Reshaping an antibody against a DUF427 protein

The target is a DUF427 domain-containing protein from the bacterial family Stappiaceae. The site is mostly loops, with a little helix and strand, and the binder is an antibody Fv.

Target sequence: MTATALQAFNDAIRNPGNPDHLMVIKDVPRRIRIYHGATLIADSTSALRVLEIGKSFYDPVFYLPEADLKTGLVPVDRSTHCPIKGDASYVAVDGTEIGWVYRTPIPMADRLTAHYAFWPAKVRVVEGE

Starting design: VH: EVQLVESGGGLIQPGGSLRLSCVVSGFNFKKYGMSWIRQAPGKGLEWVSVIIRNVLTLYADSVKGRFTISRDSSQNTLYLQMNSLRAEDTAVYYCARLNSLLNAWGQGTLVTVSS VL: DIQMTQSPSPLSASVGDRVTITCQASQDISGYLNWYQQKPGKAPKLLIHDATSLEAGVPSRFSGSGSGTDFTFTISSLQPEDIATYYCQQYLQWPLTFGGGTKVEIK

The two are predicted to dock like this:
Amino acid sequence: MTATALQAFNDAIRNPGNPDHLMVIKDVPRRIRIYHGATLIADSTSALRVLEIGKSFYDPVFYLPEADLKTGLVPVDRSTHCPIKGDASYVAVDGTEIGWVYRTPIPMADRLTAHYAFWPAKVRVVEGE
Amino acid sequence: EVQLVESGGGLIQPGGSLRLSCVVSGFNFKKYGMSWIRQAPGKGLEWVSVIIRNVLTLYADSVKGRFTISRDSSQNTLYLQMNSLRAEDTAVYYCARLNSLLNAWGQGTLVTVSS
Amino acid sequence: DIQMTQSPSPLSASVGDRVTITCQASQDISGYLNWYQQKPGKAPKLLIHDATSLEAGVPSRFSGSGSGTDFTFTISSLQPEDIATYYCQQYLQWPLTFGGGTKVEIK
């Protein structure tokens, strides 16, 4: 890791049990819309972008606040745990699981509270006006 | 520069109510969680409550049902409404900014619950 | 809830001494532990996060170590301005919980 790369991660949230596992959360200053087929799922000017490094380099993921959802999402009976974020709950539209939410993340990940992320294969992301 | 200023403390009888305020500046208030922490005289620190994005509020068991945390982003102010006060609620109450960590604290305001 | 136990409860030392404070969690908290300094009449100040990471501007004589359930805070050479009460705090889960504090005094 170079000196420039270290500065880019100055605000990184690190897993204390595995310092190679980290994330960076940035505000997204652009409008983000999420579609499932023709259905508008979410429309936000308050999205977060999470860059996470773990077992591999994960693609950046948009997290959109619950207030910006435009379609009702149905809970799925599935939960997973991330050591740096907490327990995720999963949500569906029209019987298809499309994403997840951290409703009560661990304190380290408090900025992700009630923010939804979506599977890339299930949604189309539109950035900008 | 980040500043947090508590107010609203004072002397109140048991069963009474107070509302604490914390006025913040120097950061984008709505982007952060906010917490109340208290310290009884001569005692240690006790976490009281947190509010995150007006969608998550959590309370210590000792105050649930009696205290309500809230915020007004237009006025950069955090509140703690304290009802049904008890002698054991006597403490200095601090507000603190939460950004994964409690990394900025106010100076505290004293609440004394006594007959 | 995760309970945090600090020792020693009070601690007396001389200027220049190495000071060691321990903190024990009631369950494995990995490295999700912070250390705070509170001077008389002042609000707590975060010194160390993630068990070992110093906050910006914190003198290098302060250090933290440990993982799991047992943690140590060290002042390598006590200075007069280090007289304070020190608190550990876990942040693995809600509710946030603090140790009982260790008051460091000059003998």
């Amino acid at each position: 890791m170079t000196a420039t790369a270290l500065q880019a991660f100055n605000d990184a949230i690190r897993n204390p049990g595995n310092p190679d596992h980290l994330m960076v959360i940035k505000d997204v200053p652009r409008r983000i819309r999420i579609y499932h087929g023709a259905t508008l799922i979410a429309d936000s000017t308050s999205a977060l972008r999470v860059l996470e490094i773990g077992k591999s380099f994960y693609d950046p993921v948009f997290y959109l606040p619950e207030a910006d959802l435009k379609t009702g999402l149905v809970p799925v009976d599935r939960s997973t745990h991330c050591p740096i974020k907490g327990d995720a709950s999963y949500v569906a539209v029209d019987g298809t699981e499309i994403g997840w939410v951290y409703r009560t993340p661990i304190p380290m990940a408090d900025r992700l509270t009630a923010h939804y992320a979506f599977w890339p294969a299930k949604v189309r992301v539109v950035e900008g006006e | 520069e980040v500043q947090l200023v508590e107010s609203g403390g004072g002397l109140i009888q048991p069963g009474g109510s107070l509302r604490l305020s914390c006025v913040v500046s120097g950061f984008n208030f709505k982007k952060y969680g906010m917490s109340w922490i208290r310290q009884a005289p001569g005692k240690g620190l006790e976490w009281v409550s947190v509010i995150i994005r007006n969608v998550l509020t959590l309370y210590a068991d000792s105050v649930k049902g009696r205290f309500t945390i809230s915020r007004d982003s237009s006025q950069n102010t955090l509140y703690l409404q304290m009802n049904s006060l008890r002698a054991e609620d006597t403490a200095v109450y601090y507000c603190a900014r939460l950004n994964s960590l409690l990394n900025a604290w106010g100076q505290g305001t004293l609440v004394t619950v006594s007959s | 809830d995760i309970q945090m136990t600090q020792s020693p409860s009070p601690l007396s030392a001389s200027v220049g001494d190495r000071v060691t404070i321990t903190c024990q969690a009631s369950q494995d908290i990995s490295g999700y532990l912070n250390w705070y300094q509170q001077k008389p009449g002042k609000a707590p100040k975060l010194l160390i996060h993630d068990a070992t990471s110093l906050e910006a501007g914190v003198p290098s004589r302060f250090s933290g170590s440990g993982s799991g359930t047992d943690f140590t805070f060290t002042i390598s050479s006590l200075q007069p301005e280090d007289i304070a009460t020190y608190y550990c705090q876990q942040y693995l889960q809600w509710p946030l919980t603090f140790g009982g504090g260790t008051k460091v005094e000059i003998k």

Numbering runs sequentially along each chain rather than by an antibody scheme. On the target, the site takes in the stretch from Arg103 to His115, the loop around Pro16, and residues such as Asp27 and Pro83. Every structure here, and every verdict on binding, is computed rather than measured. Each round starts from the best design so far and is compared with it.

Round one changes heavy-chain asparagine 99 to proline. The asparagine, in CDR-H3, only grazes the target's Asp110 and Arg111. The substitution is predicted to weaken binding and is dropped. No reliable pose emerges, but proline restricts the backbone and removes its amide hydrogen, which may distort the loop.

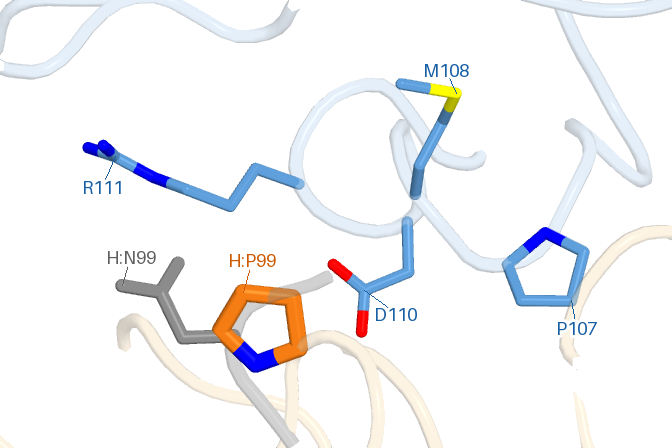
Heavy-chain asparagine 99 to proline, with the old side chain gray, the new one orange, and the target's Pro107, Met108, Asp110 and Arg111 blue. Each close-up shows one of several predicted models, with close polar atoms joined by dashes; only those that persist from model to model count as bonds in the text.

Round two changes the same lightly engaged heavy-chain asparagine 99 to glutamate. Predicted affinity holds, and the starting design stays. Glu99 just brushes the target's Asp110 and forms no salt bridge with Arg111, so its charge probably has little to work with.

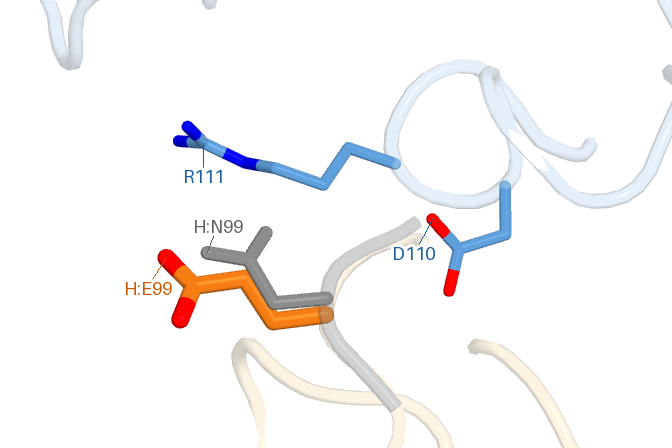
Heavy-chain asparagine 99 to glutamate, beside the target's Asp110 and Arg111.

Round three pairs heavy-chain lysine 31 to tyrosine with light-chain serine 30 to valine. The lysine, in CDR-H1, makes a salt bridge with the target's Asp27, and the serine, in CDR-L1, hydrogen-bonds to the backbone of its Gly17. The computed verdict is a probable wash, and neither is kept. Tyr31 lies against the target's Asp27, Ser46 and Leu48, while Val30 hardly reaches Pro16 and Gly17. Other heavy-chain residues pick up the target's Ser46, Arg111 and Ile13, so new contacts may roughly repay the lost polar bonds.

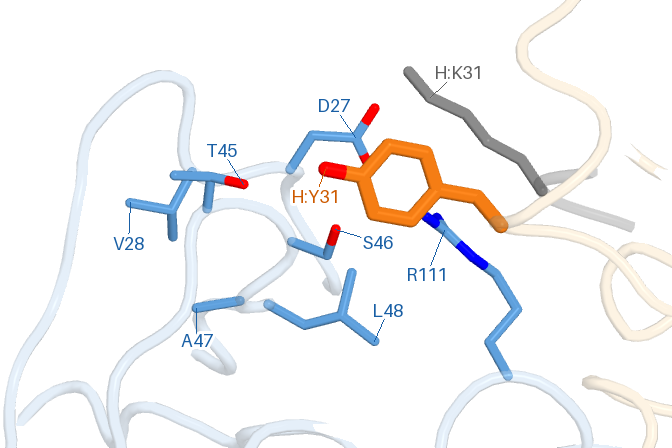
Heavy-chain lysine 31 to tyrosine, near the target's Asp27, Ser46 and Leu48.

Round four changes heavy-chain arginine 53 to asparagine in CDR-H2. The arginine hydrogen-bonds to the backbone of the target's Arg111 and rests against His115. The model expects tighter binding, and this becomes the best design so far. Asn53 bonds to the backbone of the target's Thr113 instead. A short, neutral side chain may suit this spot because it has less flexibility to lose and puts no positive charge near Arg111.

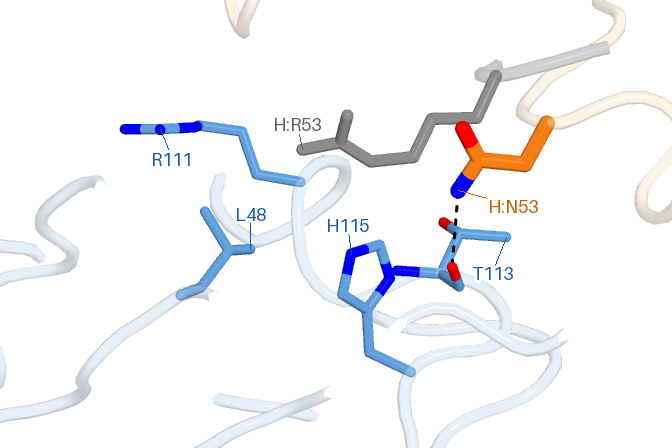
Heavy-chain arginine 53 to asparagine, with the target's Arg111, Thr113 and His115.

Round five changes heavy-chain asparagine 99, still at the fringe of the target's Asp110 and Arg111, to lysine. This leaves predicted binding about the same and is not kept. Lys99 packs against Arg111, but that brings like charges together, and the two effects plausibly cancel.

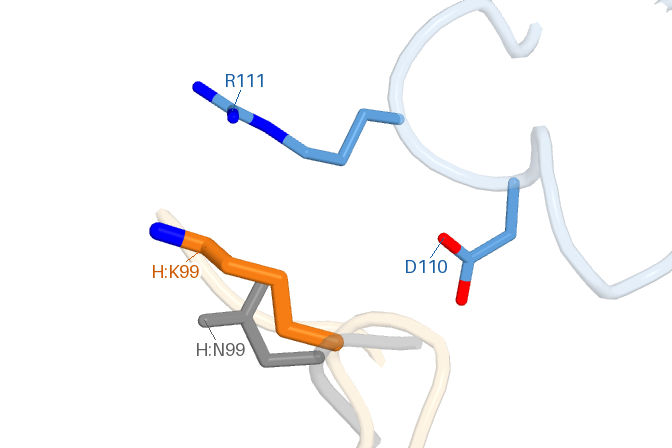
Heavy-chain asparagine 99 to lysine, beside the target's Asp110 and Arg111.

Round six changes heavy-chain leucine 98, a CDR-H3 residue lying against the target's Asp110, to glycine. Predicted affinity falls sharply, so the leucine stays. The variant cannot be placed on the target with confidence. Glycine removes the side chain and frees the backbone, so the cost may lie in both packing and loop shape.

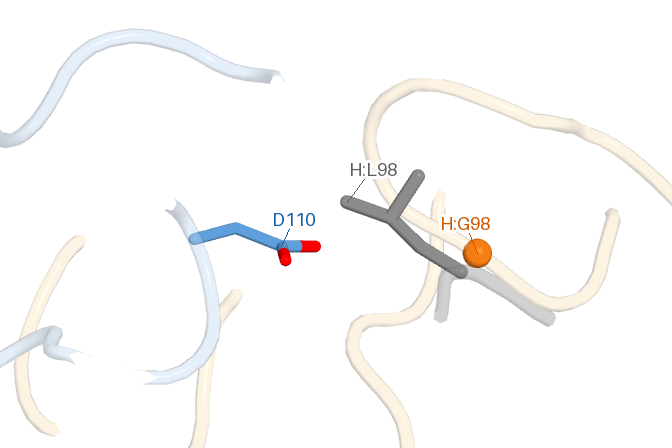
Heavy-chain leucine 98 to glycine, laid onto the earlier design's pose by the target's Asp110.

Round seven changes light-chain tryptophan 94 to valine in CDR-L3. The tryptophan covers the target's Pro107 and hydrogen-bonds to the backbone of Pro105. The prediction is a large impairment, and the tryptophan stays. There is no trustworthy pose to inspect, but valine has neither a broad ring to lay against proline nor a side-chain hydrogen-bond donor, which likely matters here.

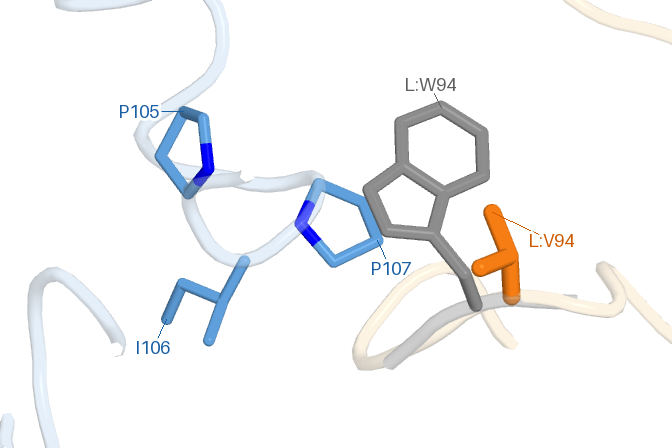
Light-chain tryptophan 94 to valine, laid onto the earlier design's pose by the target's Pro105, Ile106 and Pro107.

Round eight changes light-chain leucine 92, which meets the target's Pro16 from CDR-L3, to isoleucine. Binding is expected to be little different, and the leucine is retained. Ile92 gives up Pro16 and only skims the target's Ile106 and Pro107, suggesting that little depends on this particular contact.

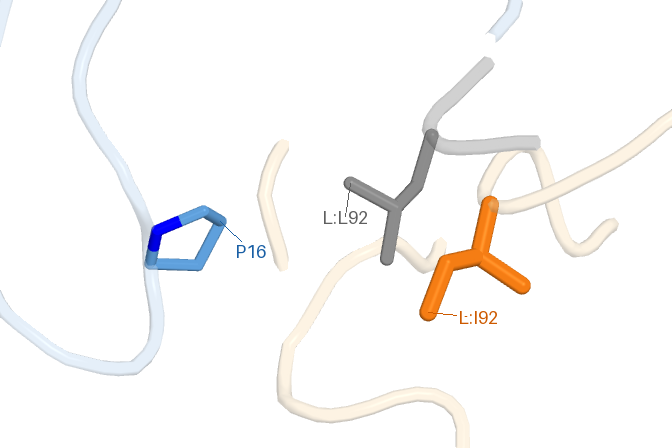
Light-chain leucine 92 to isoleucine, with the target's Pro16.

Round nine makes two light-chain substitutions, tyrosine 32 to tryptophan and glutamine 93 to lysine. In the best design so far, the CDR-L1 tyrosine touches the target's Arg14 and Met108 and bonds to the Arg14 backbone, while the CDR-L3 glutamine grazes Pro107. The pair leaves modelled binding essentially unchanged and is set aside. Trp32 spreads over the target's Pro16, Ile84, Ile106 and Met108, and Lys93 stays peripheral. The added nonpolar contact may be offset by the lost hydrogen bond and by light-chain Leu92 leaving Pro16.

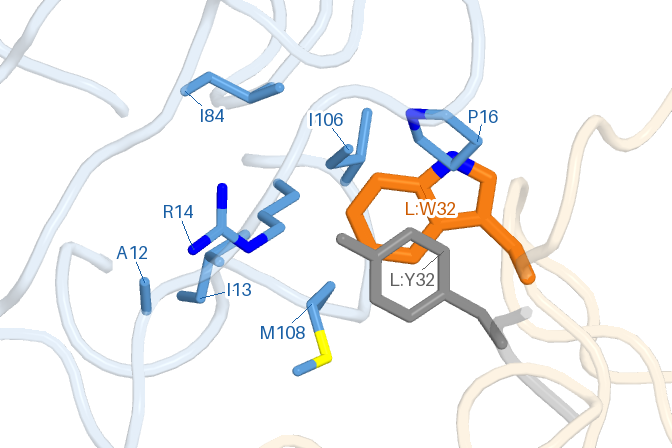
Light-chain tyrosine 32 to tryptophan, among the target's Arg14, Pro16, Ile84, Ile106 and Met108.

Round ten combines heavy-chain asparagine 99 to histidine with light-chain leucine 96 to valine. The asparagine scarcely meets the target's Asp110 and Arg111, and the CDR-L3 leucine sits on Pro107. Predicted affinity increases, and both are carried forward. His99 packs against the target's Ile13 and Met108 and hydrogen-bonds to the Met108 backbone, while Val96 keeps Pro107. Nearby, light-chain Tyr32 moves its backbone bond from the target's Arg14 to Pro83 and gains Ile106, and heavy-chain Ser100 loses a bond to Asp110. Histidine reaches a patch that glutamate and lysine miss, an appealing explanation, though its share cannot be separated from the valine's.

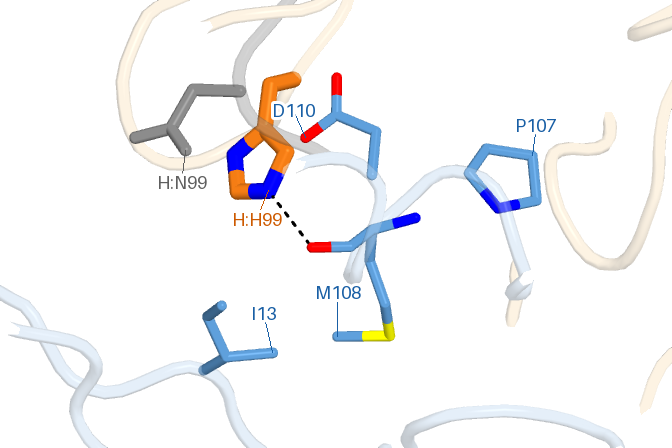
Heavy-chain asparagine 99 to histidine, with the old binder laid onto the new pose by the target's Ile13, Pro107, Met108 and Asp110.

Round eleven changes heavy-chain isoleucine 52 to lysine and light-chain valine 96 back to leucine. The CDR-H2 isoleucine rests on the target's Asp110 and Thr113, and the valine on Pro107. The computed result is a severe impairment, and both are discarded. Lys52 gains a salt bridge and a backbone hydrogen bond with Asp110, and Leu96 still meets Pro107. But the pose shifts, parting heavy-chain Lys31 from the target's Asp27 and light-chain Tyr32 from Pro16. The new bridge may come at the expense of the wider fit, and the reversal at position 96 could also contribute.

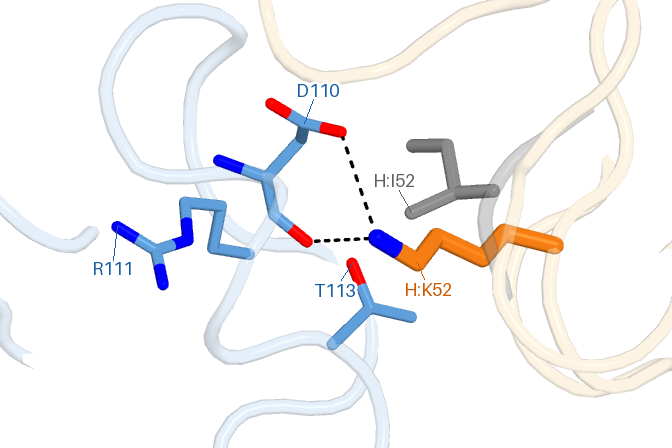
Heavy-chain isoleucine 52 to lysine, with the target's Asp110, Arg111 and Thr113.

Round twelve changes light-chain tyrosine 91 to leucine and light-chain glutamine 93 to lysine, both in CDR-L3. The tyrosine contacts the target's Met108, and the glutamine just reaches Pro107. Together they are expected to tighten binding, and both join the best design so far. Leu91 lies against Pro107 as well as Met108, while Lys93 remains marginal. A better nonpolar fit is a plausible reason, but neither substitution is tested alone.

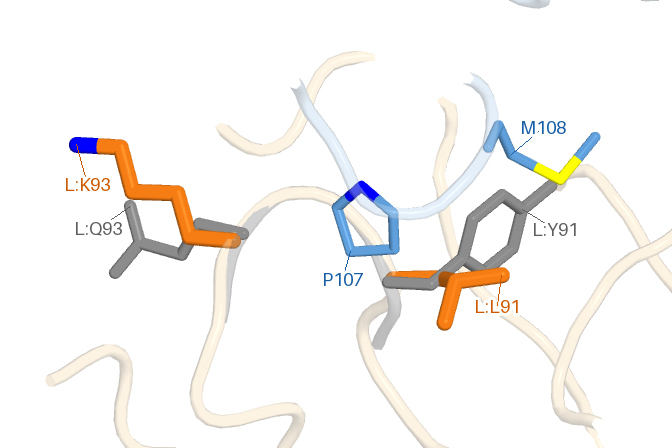
Light-chain tyrosine 91 to leucine and glutamine 93 to lysine, with the target's Pro107 and Met108.

Round thirteen makes two heavy-chain substitutions, isoleucine 52 to leucine and serine 100 to tyrosine. The isoleucine touches the target's Asp110 and Thr113, and the CDR-H3 serine touches Met108. The pair greatly weakens predicted binding and is dropped. Leu52 keeps the same partners, and Tyr100 adds the target's Ile13 and a bond from its own backbone to Asp110. Despite further gains nearby, heavy-chain Arg97 and Gly33 lose their bonds to Asp110, and heavy-chain Tyr32 leaves the target's Arg111. Accommodating the new side chains may disrupt a more valuable network.

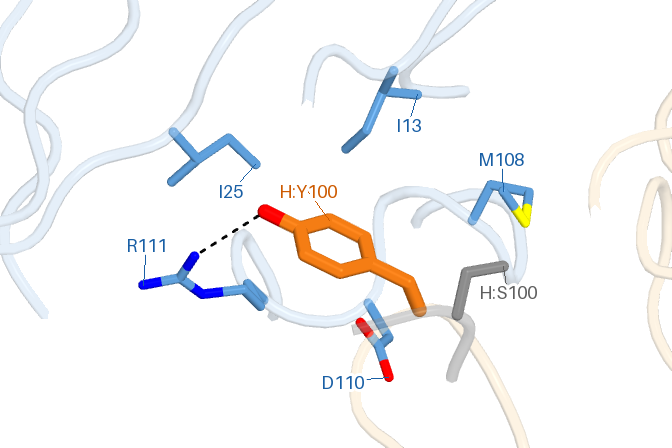
Heavy-chain serine 100 to tyrosine, with the old binder laid onto the new pose by the target's Ile13, Met108, Asp110 and Arg111.

Round fourteen pairs heavy-chain leucine 56 to tyrosine with light-chain tyrosine 32 to histidine. The CDR-H2 leucine touches the target's Thr113. The light-chain tyrosine covers Pro16, Ile106 and Met108 and bonds to the Pro83 backbone. Modelled affinity decreases, and neither is kept. Tyr56 adds the target's Thr104, while His32 holds Pro16 and Pro83 but loses Ile106 and Met108. The smaller, more polar ring may be the cause, although Tyr56 cannot be cleared.

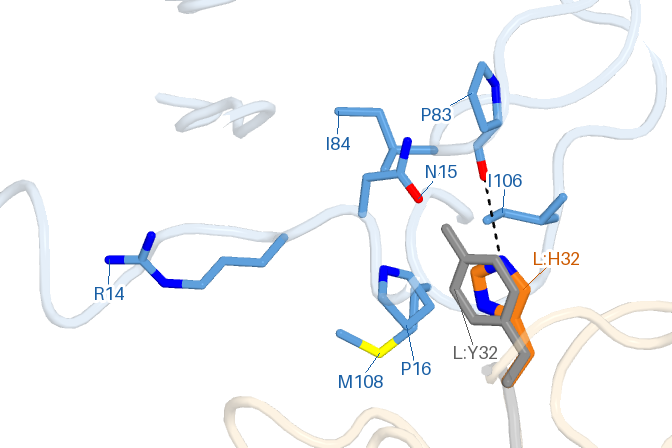
Light-chain tyrosine 32 to histidine, among the target's Pro16, Pro83, Ile106 and Met108.

Round fifteen changes heavy-chain tyrosine 32 to histidine and light-chain tyrosine 32 to aspartate. The first, in CDR-H1, leans on the target's Arg111, and the second engages Pro16, Pro83, Ile106 and Met108. The prediction is a major impairment, so both tyrosines stay. Heavy-chain His32 still meets Arg111, but light-chain Asp32 retains only Pro16, and light-chain Asp50 loses its own contact with that proline. A short, charged side chain probably suits this nonpolar patch poorly, though the histidine may share the blame.

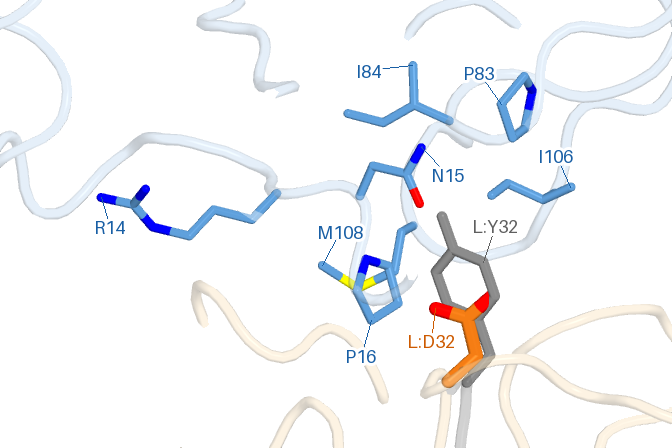
Light-chain tyrosine 32 to aspartate, among the target's Pro16, Pro83, Ile106 and Met108.

Round sixteen changes heavy-chain tyrosine 32 to phenylalanine and heavy-chain glycine 33 to valine. The tyrosine lies against the target's Arg111, and the glycine's backbone hydrogen-bonds to Asp110. Binding is expected to be far weaker, and both are discarded. With no dependable pose, contacts cannot explain the result. Valine might crowd the approach to Asp110, or the tyrosine's hydroxyl might matter.

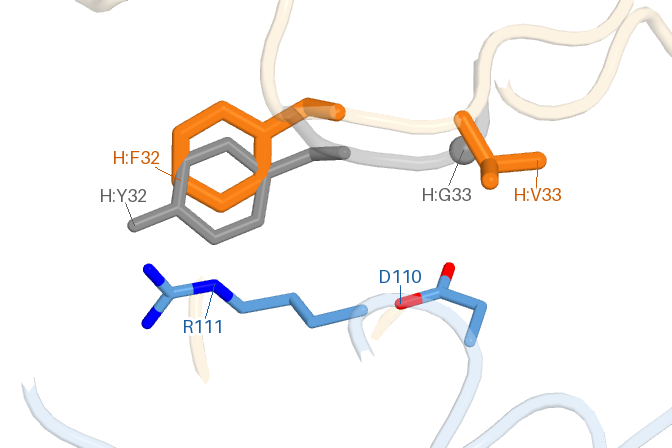
Heavy-chain glycine 33 to valine and tyrosine 32 to phenylalanine, with the target's Asp110 and Arg111.

The best design overall comes from round twelve. It carries heavy-chain Asn53 and His99 with light-chain Leu91, Lys93 and Val96. It is predicted to bind far better than the start, and its interface is modelled with confidence.

Final design: VH: EVQLVESGGGLIQPGGSLRLSCVVSGFNFKKYGMSWIRQAPGKGLEWVSVIINNVLTLYADSVKGRFTISRDSSQNTLYLQMNSLRAEDTAVYYCARLHSLLNAWGQGTLVTVSS VL: DIQMTQSPSPLSASVGDRVTITCQASQDISGYLNWYQQKPGKAPKLLIHDATSLEAGVPSRFSGSGSGTDFTFTISSLQPEDIATYYCQQLLKWPVTFGGGTKVEIK

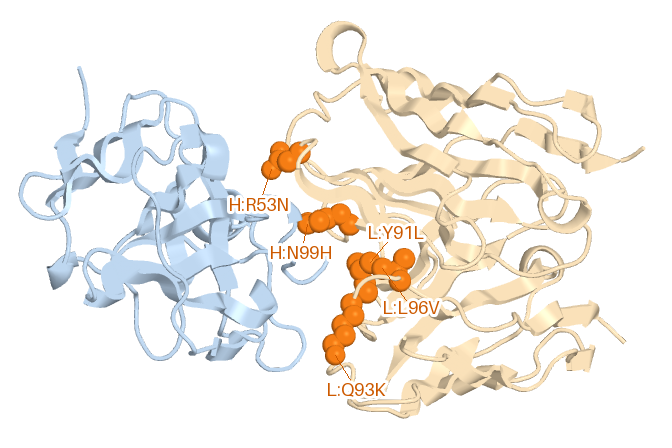
The whole final complex, with the target pale blue, the binder pale orange, and side chains that differ from the start as orange spheres.

The predictions favor nonpolar cover over the target's Pro16, Ile106, Pro107 and Met108, backed by hydrogen bonds to nearby backbone. On the light chain, that means large aromatic rings at Tyr32 and Trp94, with aliphatic side chains at Leu91 and Val96. Heavy-chain His99 extends the cover to Ile13, whereas a charge at that position brings no predicted gain.

Around the target's Asp110 and Arg111, they favor preserving the heavy-chain arrangement: a salt bridge from Arg97, a backbone bond from Gly33, packing from Tyr32 and Ile52, leucine at 98 and a small residue at 100. Neutral asparagine is preferred to arginine at heavy-chain 53, and Lys31 supplies a salt bridge to the target's Asp27 that appears replaceable.

The predictions argue against proline at heavy-chain 99, glycine at heavy-chain 98 and valine at light-chain 94. Less directly, the paired substitutions warn against shrinking light-chain 32, reshaping heavy-chain 52, or adding bulk at heavy-chain 33 or 100. New contacts appear to help only when the surrounding fit survives them.